# A Minibinder and Its Aromatic Binding Site

Our target is a group-specific protein from Bacillales, possibly just one domain of it: MKTVEEYLTHLESKGFQFREDAKGFVYFGKQYTNASDELANAAIEITLKAQKAFDGSFYVSLLEMLMANGITTRKEALHFIKQKELLAI

Our starting design is a 65-residue minibinder: SLAEAMMYVFYLMVRNAAAGGSSITPDHLEDIKDKILRILAAKGQSPSPGLRRRVERAIEAYRRQ

A model of the two together, with the target as the first chain:
């Protein structure tokens, strides 16, 4: 399991560009929701798939929804989103 | 500081909403602000009065749009 820092570094190695404000949103959302690194990373992944770019407001709202529904793992997060038909992925 | 970092990112969120980058309402932004302040207070922290006022003014400006 990667920390948020490790995951962002990994994504940058794959060609994703994270500006400092985008990274700020990532850490803000984790603090604001008290989410784990795993769930925060899952929310980043879903945001990038849904928006084709990082959208901080979408990411924070997604994290809030996952936490409110008791989602704690990446697998649960992906399953939950697919069930809600929130992404055309 | 954590207080300045969180409040500044929230300020950017407010500006993004005001610029049409999201549909988040001014009332919802006030609720988020209040939660941030409670999180910080639980950690013995608060944002600078200047930054807090800038955030409050930004939400109010958005509301008037």
């Amino acid at each position: 399991m990667k920390t948020v820092e490790e995951y962002l570094t990994h994504l940058e190695s794959k060609g994703f560009q994270f500006r400092e404000d985008a990274k700020g949103f990532v850490y803000f959302g984790k603090q604001y929701t008290n989410a784990s690194d795993e769930l925060a990373n899952a929310a980043i992944e879903i945001t990038l798939k849904a928006q084709k770019a990082f959208d901080g407001s979408f990411y924070v709202s997604l994290l809030e929804m996952l936490m409110a529904n008791g989602i704690t793992t990446r697998k649960e997060a992906l399953h939950f989103i697919k069930q809600k038909e929130l992404l055309a992925i | 500081s954590l207080a300045e970092a969180m409040m500044y990112v929230f300020y950017l969120m407010v500006r993004n909403a005001a610029a049409g980058g999201s549909s988040i309402t001014p009332d919802h932004l006030e609720d988020i602000k209040d939660k941030i302040l409670r999180i910080l207070a639980a950690k013995g922290q608060s944002p600078s009065p200047g930054l807090r006022r800038r955030v409050e003014r930004a939400i109010e400006a958005y509301r008037r749009q």

The site centers on a helical stretch of the target carrying Gly24, Phe25, Phe28, Gln31 and Tyr32. The binder's first helix meets it with Leu2, Met6, Val9, Leu12 and Met13, while its second gathers Ile32, Lys35, Ile36 and Ile39 around target Tyr32.

All the structures and binding effects I describe are computed, with none measured in a laboratory. Each variant is built on, and compared with, the best design so far, which I call the template.

## The helices facing Phe25 and Phe28

We begin with M6E and M13L together, and the predicted outcome is a loss of binding. In the template, Met6 rests against target Phe28, Gln31 and Tyr32, and Met13 against Phe25 and Phe28. The variant cannot be placed reliably. Burying glutamate's charge is probably costly, but either swap could be responsible.

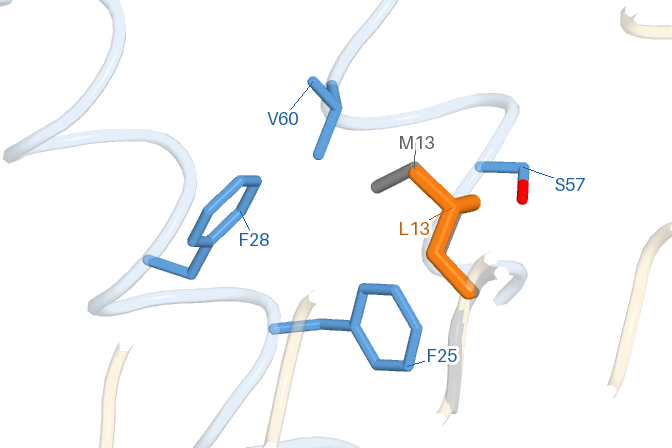
M13L overlaid on the earlier pose, with the old side chain gray, the new one orange, and target Phe25, Phe28, Ser57 and Val60 blue. Each close-up shows one of several predicted models, with close polar atoms joined by dashes; the discussion ignores those that don't recur across predictions.

After M13R with K35L, modelled binding deteriorates, and the pose is uncertain. Arginine brings charge to where Met13 meets the target's phenylalanines. On the second helix, Lys35 lies along target Tyr32 and hydrogen-bonds to its backbone, a bond leucine's side chain cannot make.

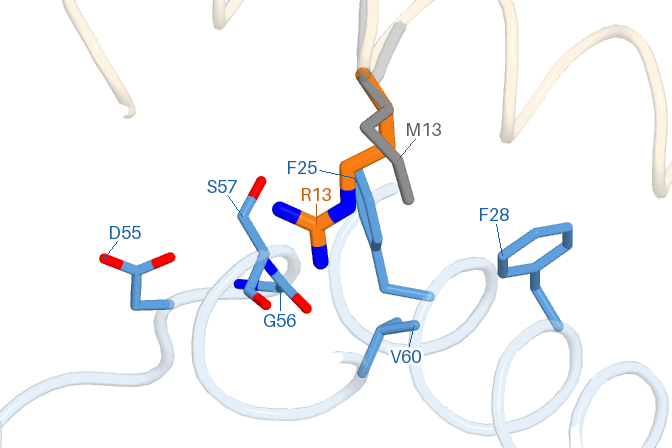
M13R overlaid on the earlier pose, near target Phe25, Phe28, Asp55 and Val60.

Pairing V9W with K35L yields a looser predicted binder, with no dependable pose. Val9 sits over target Gly24, between Phe25 and Phe28. Tryptophan may be too large for that space, although Lys35 is gone too.

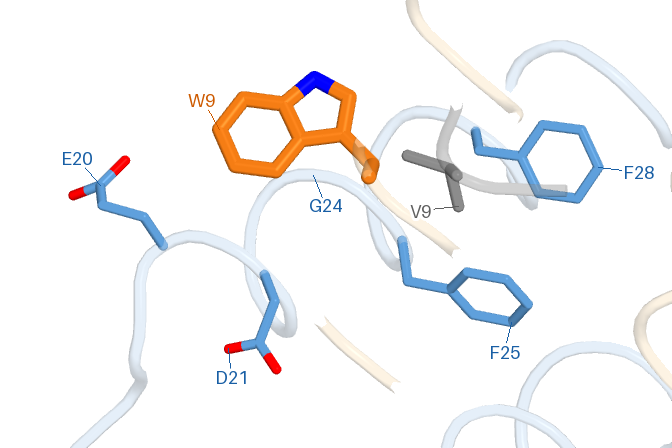
V9W beside target Gly24, Phe25 and Phe28.

The way I read the prediction, V9Q with I36F is a loss for binding. Glutamine puts a polar amide in Val9's greasy niche, and phenylalanine adds bulk where Ile36 meets target Phe28 and Tyr32. The resulting pose is unclear, and I cannot separate the two effects.

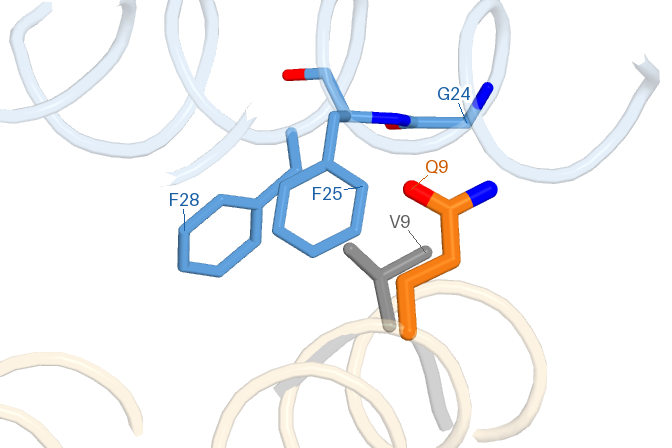
V9Q overlaid on the earlier pose, near target Gly24, Phe25 and Phe28.

The computed outcome of V9I is a large gain in binding. Isoleucine keeps valine's contacts with target Gly24, Phe25 and Phe28. Glycine has no side chain, so the extra carbon plausibly fills a hollow above it. Farther along the helix, Met13 now reaches target Val60, and Asn16 hydrogen-bonds to target Ser57. This variant becomes the template.

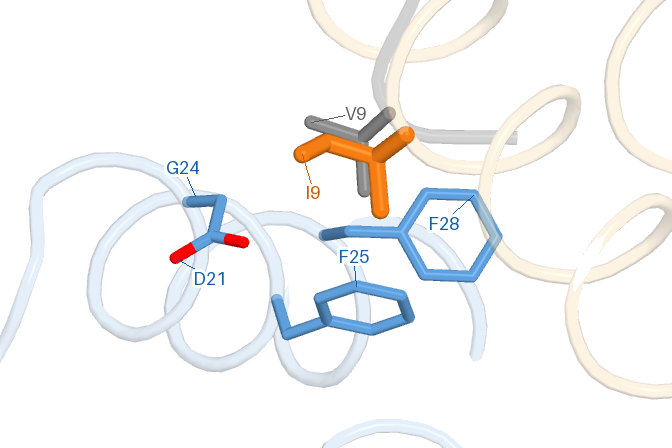
V9I among target Asp21, Gly24, Phe25 and Phe28.

## Around Phe28, and away from the site

After I36T, predicted binding deteriorates sharply. Ile36 presses against target Phe28 and Tyr32, whereas the smaller, more polar threonine only grazes them. Binder Phe10 and Ile32 settle onto Phe28, but the hydrogen bonds from Asn16 and Lys35 disappear, suggesting a disturbance across both helices.

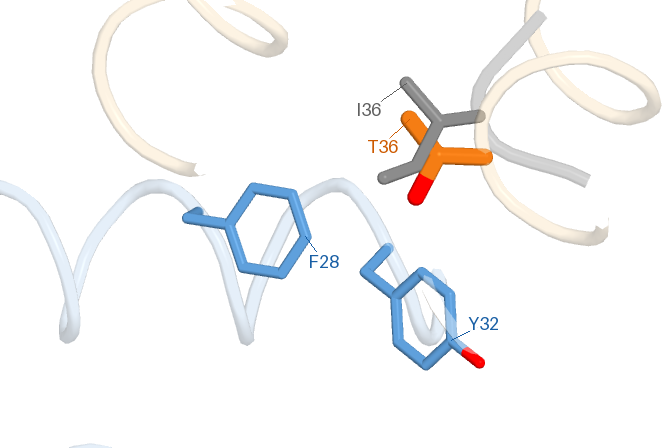
I36T beside target Phe28 and Tyr32.

P49A yields a binder expected to be about equivalent to the template. Neither proline nor alanine at this third-helix position keeps in contact with the target, which may explain the indifference. Proline stays.

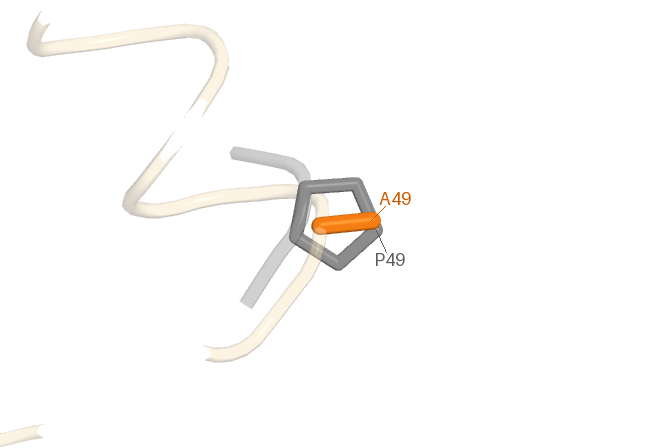
P49A, with no target residue near enough to draw.

As I see it, I9T is a large predicted loss. Threonine branches like isoleucine but is shorter and carries a hydroxyl, probably a poor match for target Gly24 and its flanking rings. The model finds no convincing placement.

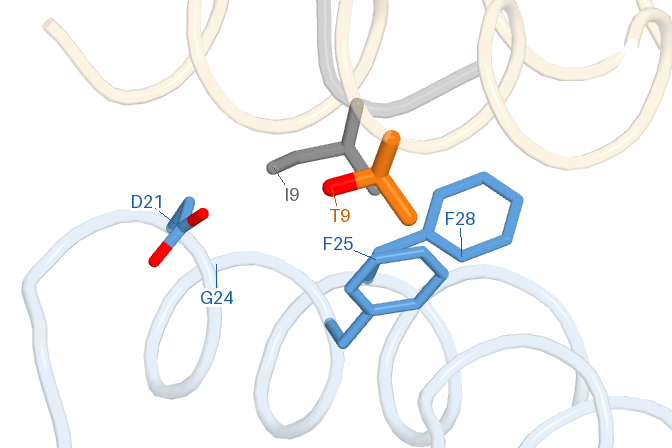
I9T near target Asp21, Gly24, Phe25 and Phe28.

The modelled outcome of F10V with I36T is a gain in binding. On the first helix, Phe10 only brushes target Phe28, while Val10 nestles against it. Thr36 again makes scant contact, Leu2 leaves target Gln31, and Met6 leaves target Tyr32.

Since I36T alone does badly, F10V makes the difference in this background, perhaps by letting the helices sit more comfortably around Phe28. We have not seen F10V by itself. Both swaps enter the template.

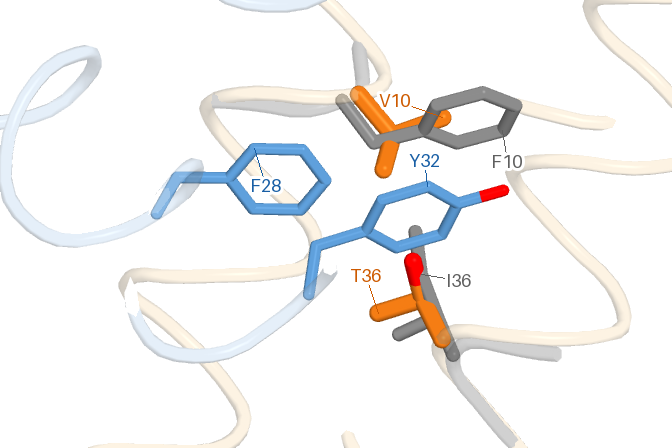
F10V and I36T beside target Phe28 and Tyr32.

## The Gln31 and Tyr32 end

After M6R, computed binding deteriorates greatly, leaving no trustworthy pose. Met6 lays a flexible, nonpolar chain against target Phe28 and Gln31. Arginine is flexible too, but its charged tip is presumably hard to accommodate there.

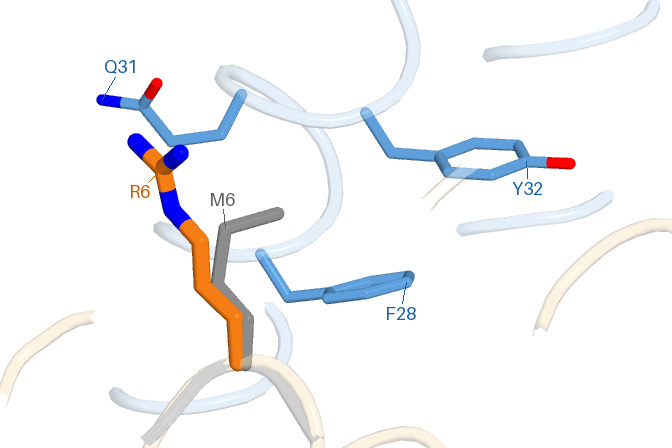
M6R overlaid on the earlier pose, near target Phe28, Gln31 and Tyr32.

K43R yields a much looser binder in the prediction. Lys43, on the second helix, hardly reaches target Gln31, whereas arginine hydrogen-bonds to it. The contacts do not explain this result, so notice that an added hydrogen bond need not mean a better design.

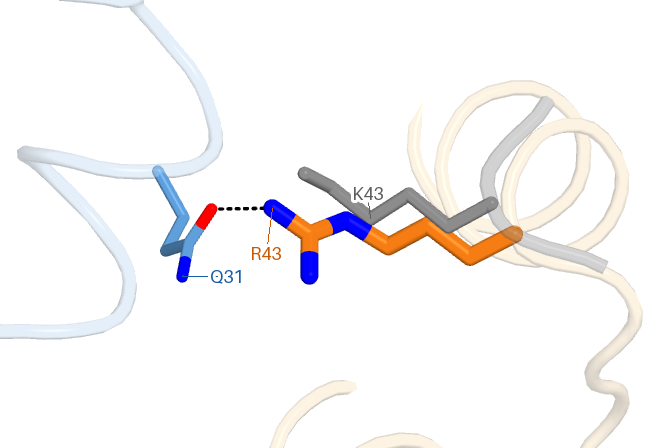
K43R beside target Gln31.

To my eye, K43Q is a non-event for predicted binding. Glutamine skims target Gln31 just as lysine does, suggesting that this position needs no positive charge. The template keeps its lysine.

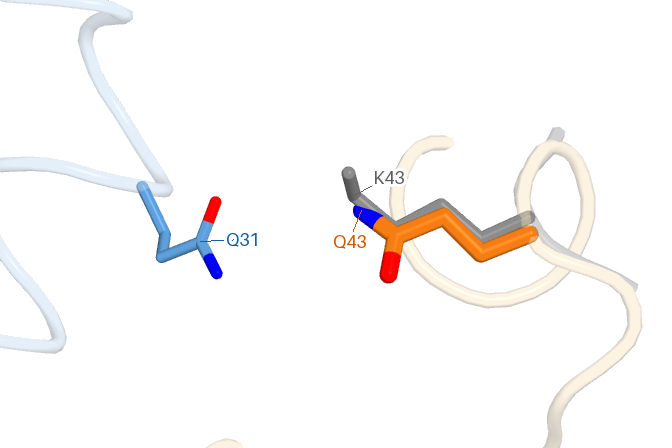
K43Q beside target Gln31.

The expected outcome of L12K with K35L is a large loss of binding. One swap puts a charge where first-helix Leu12 covers target Phe25, and the other removes the amine that bonds to target Tyr32's backbone. No clear pose emerges, and both changes may contribute.

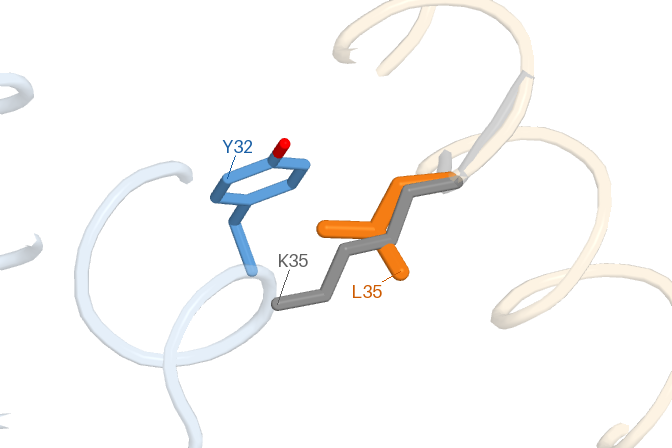
K35L, from the variant with L12K, overlaid on the earlier pose near target Tyr32.

After V10M with K35L, modelled binding falls steeply, and the placement is again unresolved. A longer side chain replaces compact Val10 against target Phe28, while Lys35's bonding group is removed. K35L keeps turning up in unfavorable variants, but always with a partner, so its own cost is unknown.

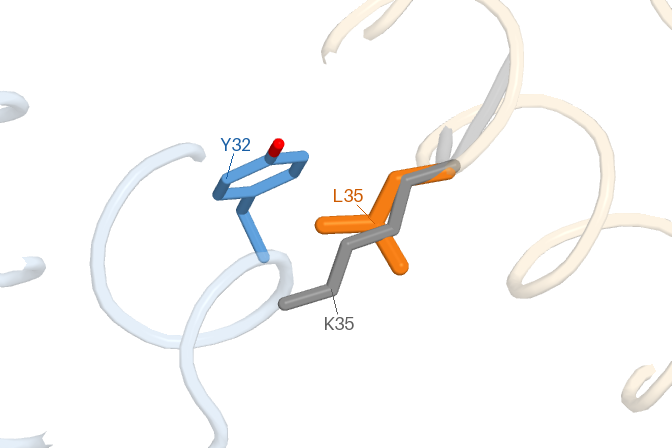
K35L, from the variant with V10M, overlaid on the earlier pose near target Tyr32.

## From the Gly24 hollow across the aromatic face

I9A yields a far looser predicted binder. Alanine still touches target Phe28 but loses Gly24 and Phe25. Being nonpolar is apparently not enough here, and the side chain must also reach across the hollow.

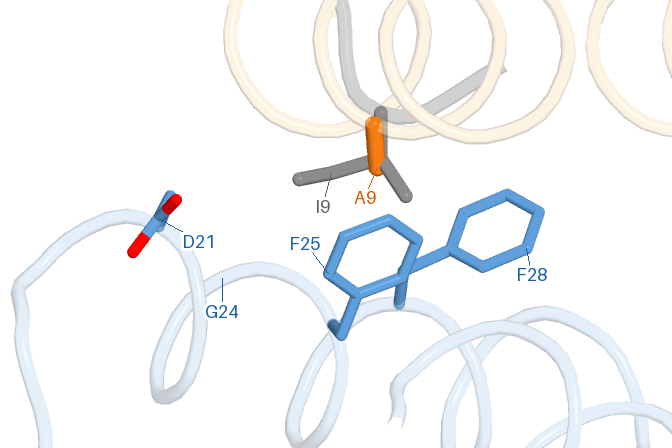
I9A near target Asp21, Gly24, Phe25 and Phe28.

I read I9W with K43L as a large loss for computed binding. No reliable pose survives. Lys43 has little contact with target Gln31 to give up, so I suspect tryptophan overfills the space Ile9 occupies. Still, K43R warns us that position 43 can matter.

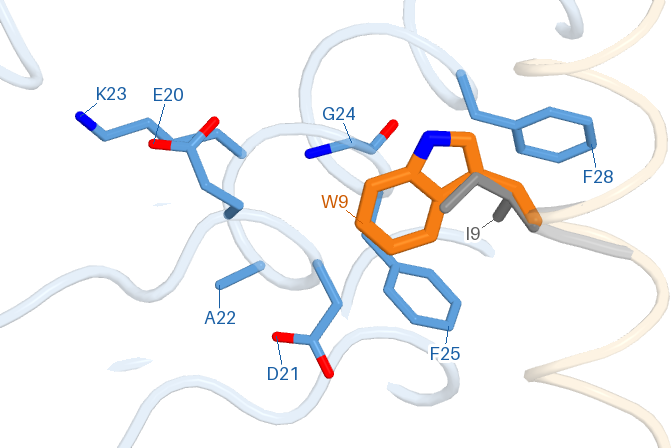
I9W overlaid on the earlier pose, near target Asp21, Gly24, Phe25 and Phe28.

The predicted outcome of M13S with K35V is a large loss of binding. Serine is probably too short and polar to bridge target Phe25 and Val60 as Met13 does, and valine cannot replace Lys35's bond to target Tyr32. The pose is indeterminate, and neither swap can take sole blame.

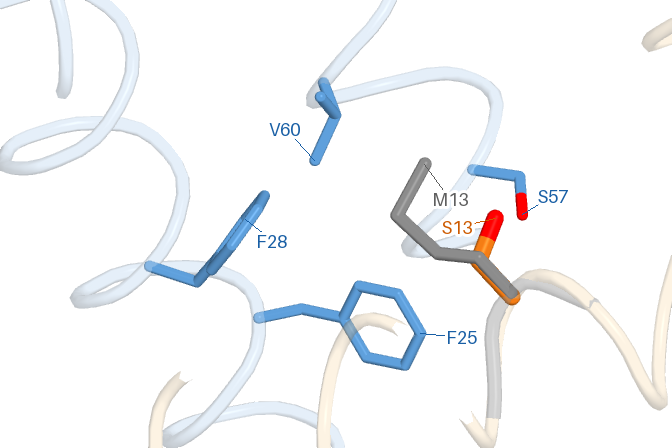
M13S overlaid on the earlier pose, near target Phe25, Phe28, Ser57 and Val60.

After M13Y, modelled binding deteriorates severely. Tyrosine keeps target Val60 but trades Phe25 for Phe28 and Tyr32, and the binder shifts. Its Leu2 picks up target Lys23 and a backbone hydrogen bond with Glu20. Met6 moves from target Phe28 and Gln31 to Tyr27, and Leu12 loses target Phe25. The rigid ring seems to fit only by displacing the first helix.

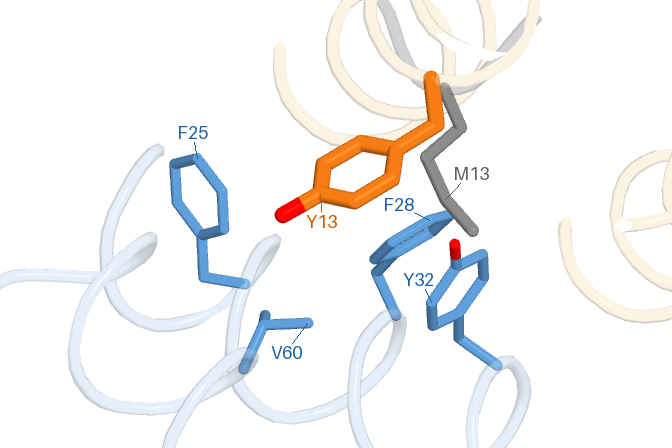
M13Y with the old binder overlaid on the new pose, near target Phe25, Phe28, Tyr32 and Val60.

I39L yields a binder predicted to be comparable to the template. Either isomer at this second-helix position leans on target Tyr32, so the exact branching appears unimportant. Binder Ile32 gains contact with target Phe28 without evident benefit, and the swap is not carried forward.

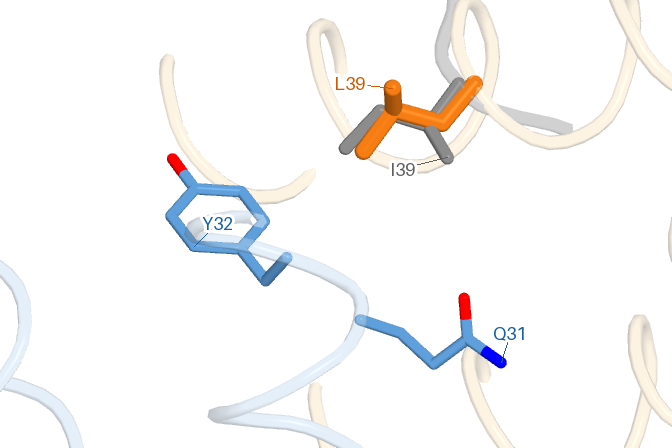
I39L beside target Gln31 and Tyr32.

## The whole interface

The best design overall carries V9I, F10V and I36T. Its interface is modelled with confidence, and it is predicted to bind far better than the start.

Here is its sequence: SLAEAMMYIVYLMVRNAAAGGSSITPDHLEDIKDKTLRILAAKGQSPSPGLRRRVERAIEAYRRQ

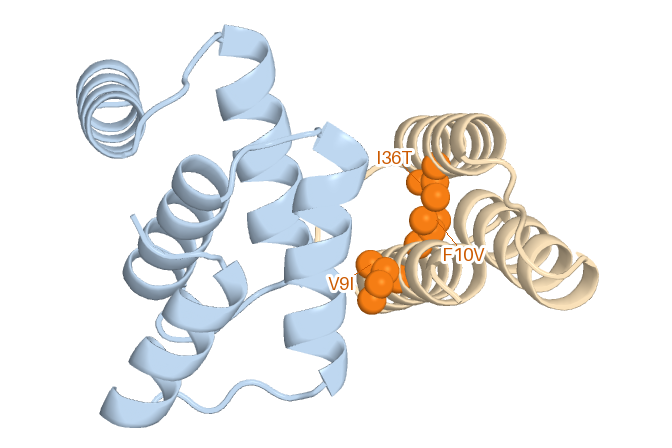
The final complex, with the target pale blue, the binder pale orange, and side chains that differ from the start as orange spheres.

So what does this target want? The predictions favor medium-sized nonpolar side chains along the binder's first helix. The clearest preference is for Ile9 over target Gly24, between Phe25 and Phe28. Around it, Met6 covers target Phe28 and Gln31, Leu12 covers Phe25, and flexible Met13 bridges Phe25 and Val60. Compact Val10 suits target Phe28, and Thr36 is favored only in its company.

On the second helix, the favored design surrounds target Tyr32 with Ile32, Lys35 and either isoleucine or leucine at position 39. Hydrogen bonds border this core, from Lys35 to the backbone of target Tyr32, Asn16 to target Ser57, and His28 to target Glu64, though none is tested in isolation.

The predictions argue against charge at position 6, a small or polar residue at 9, tyrosine at 13 and arginine at 43. Paired swaps also caution, less firmly, against tryptophan at 9, charge at 12 or 13, and giving up Lys35.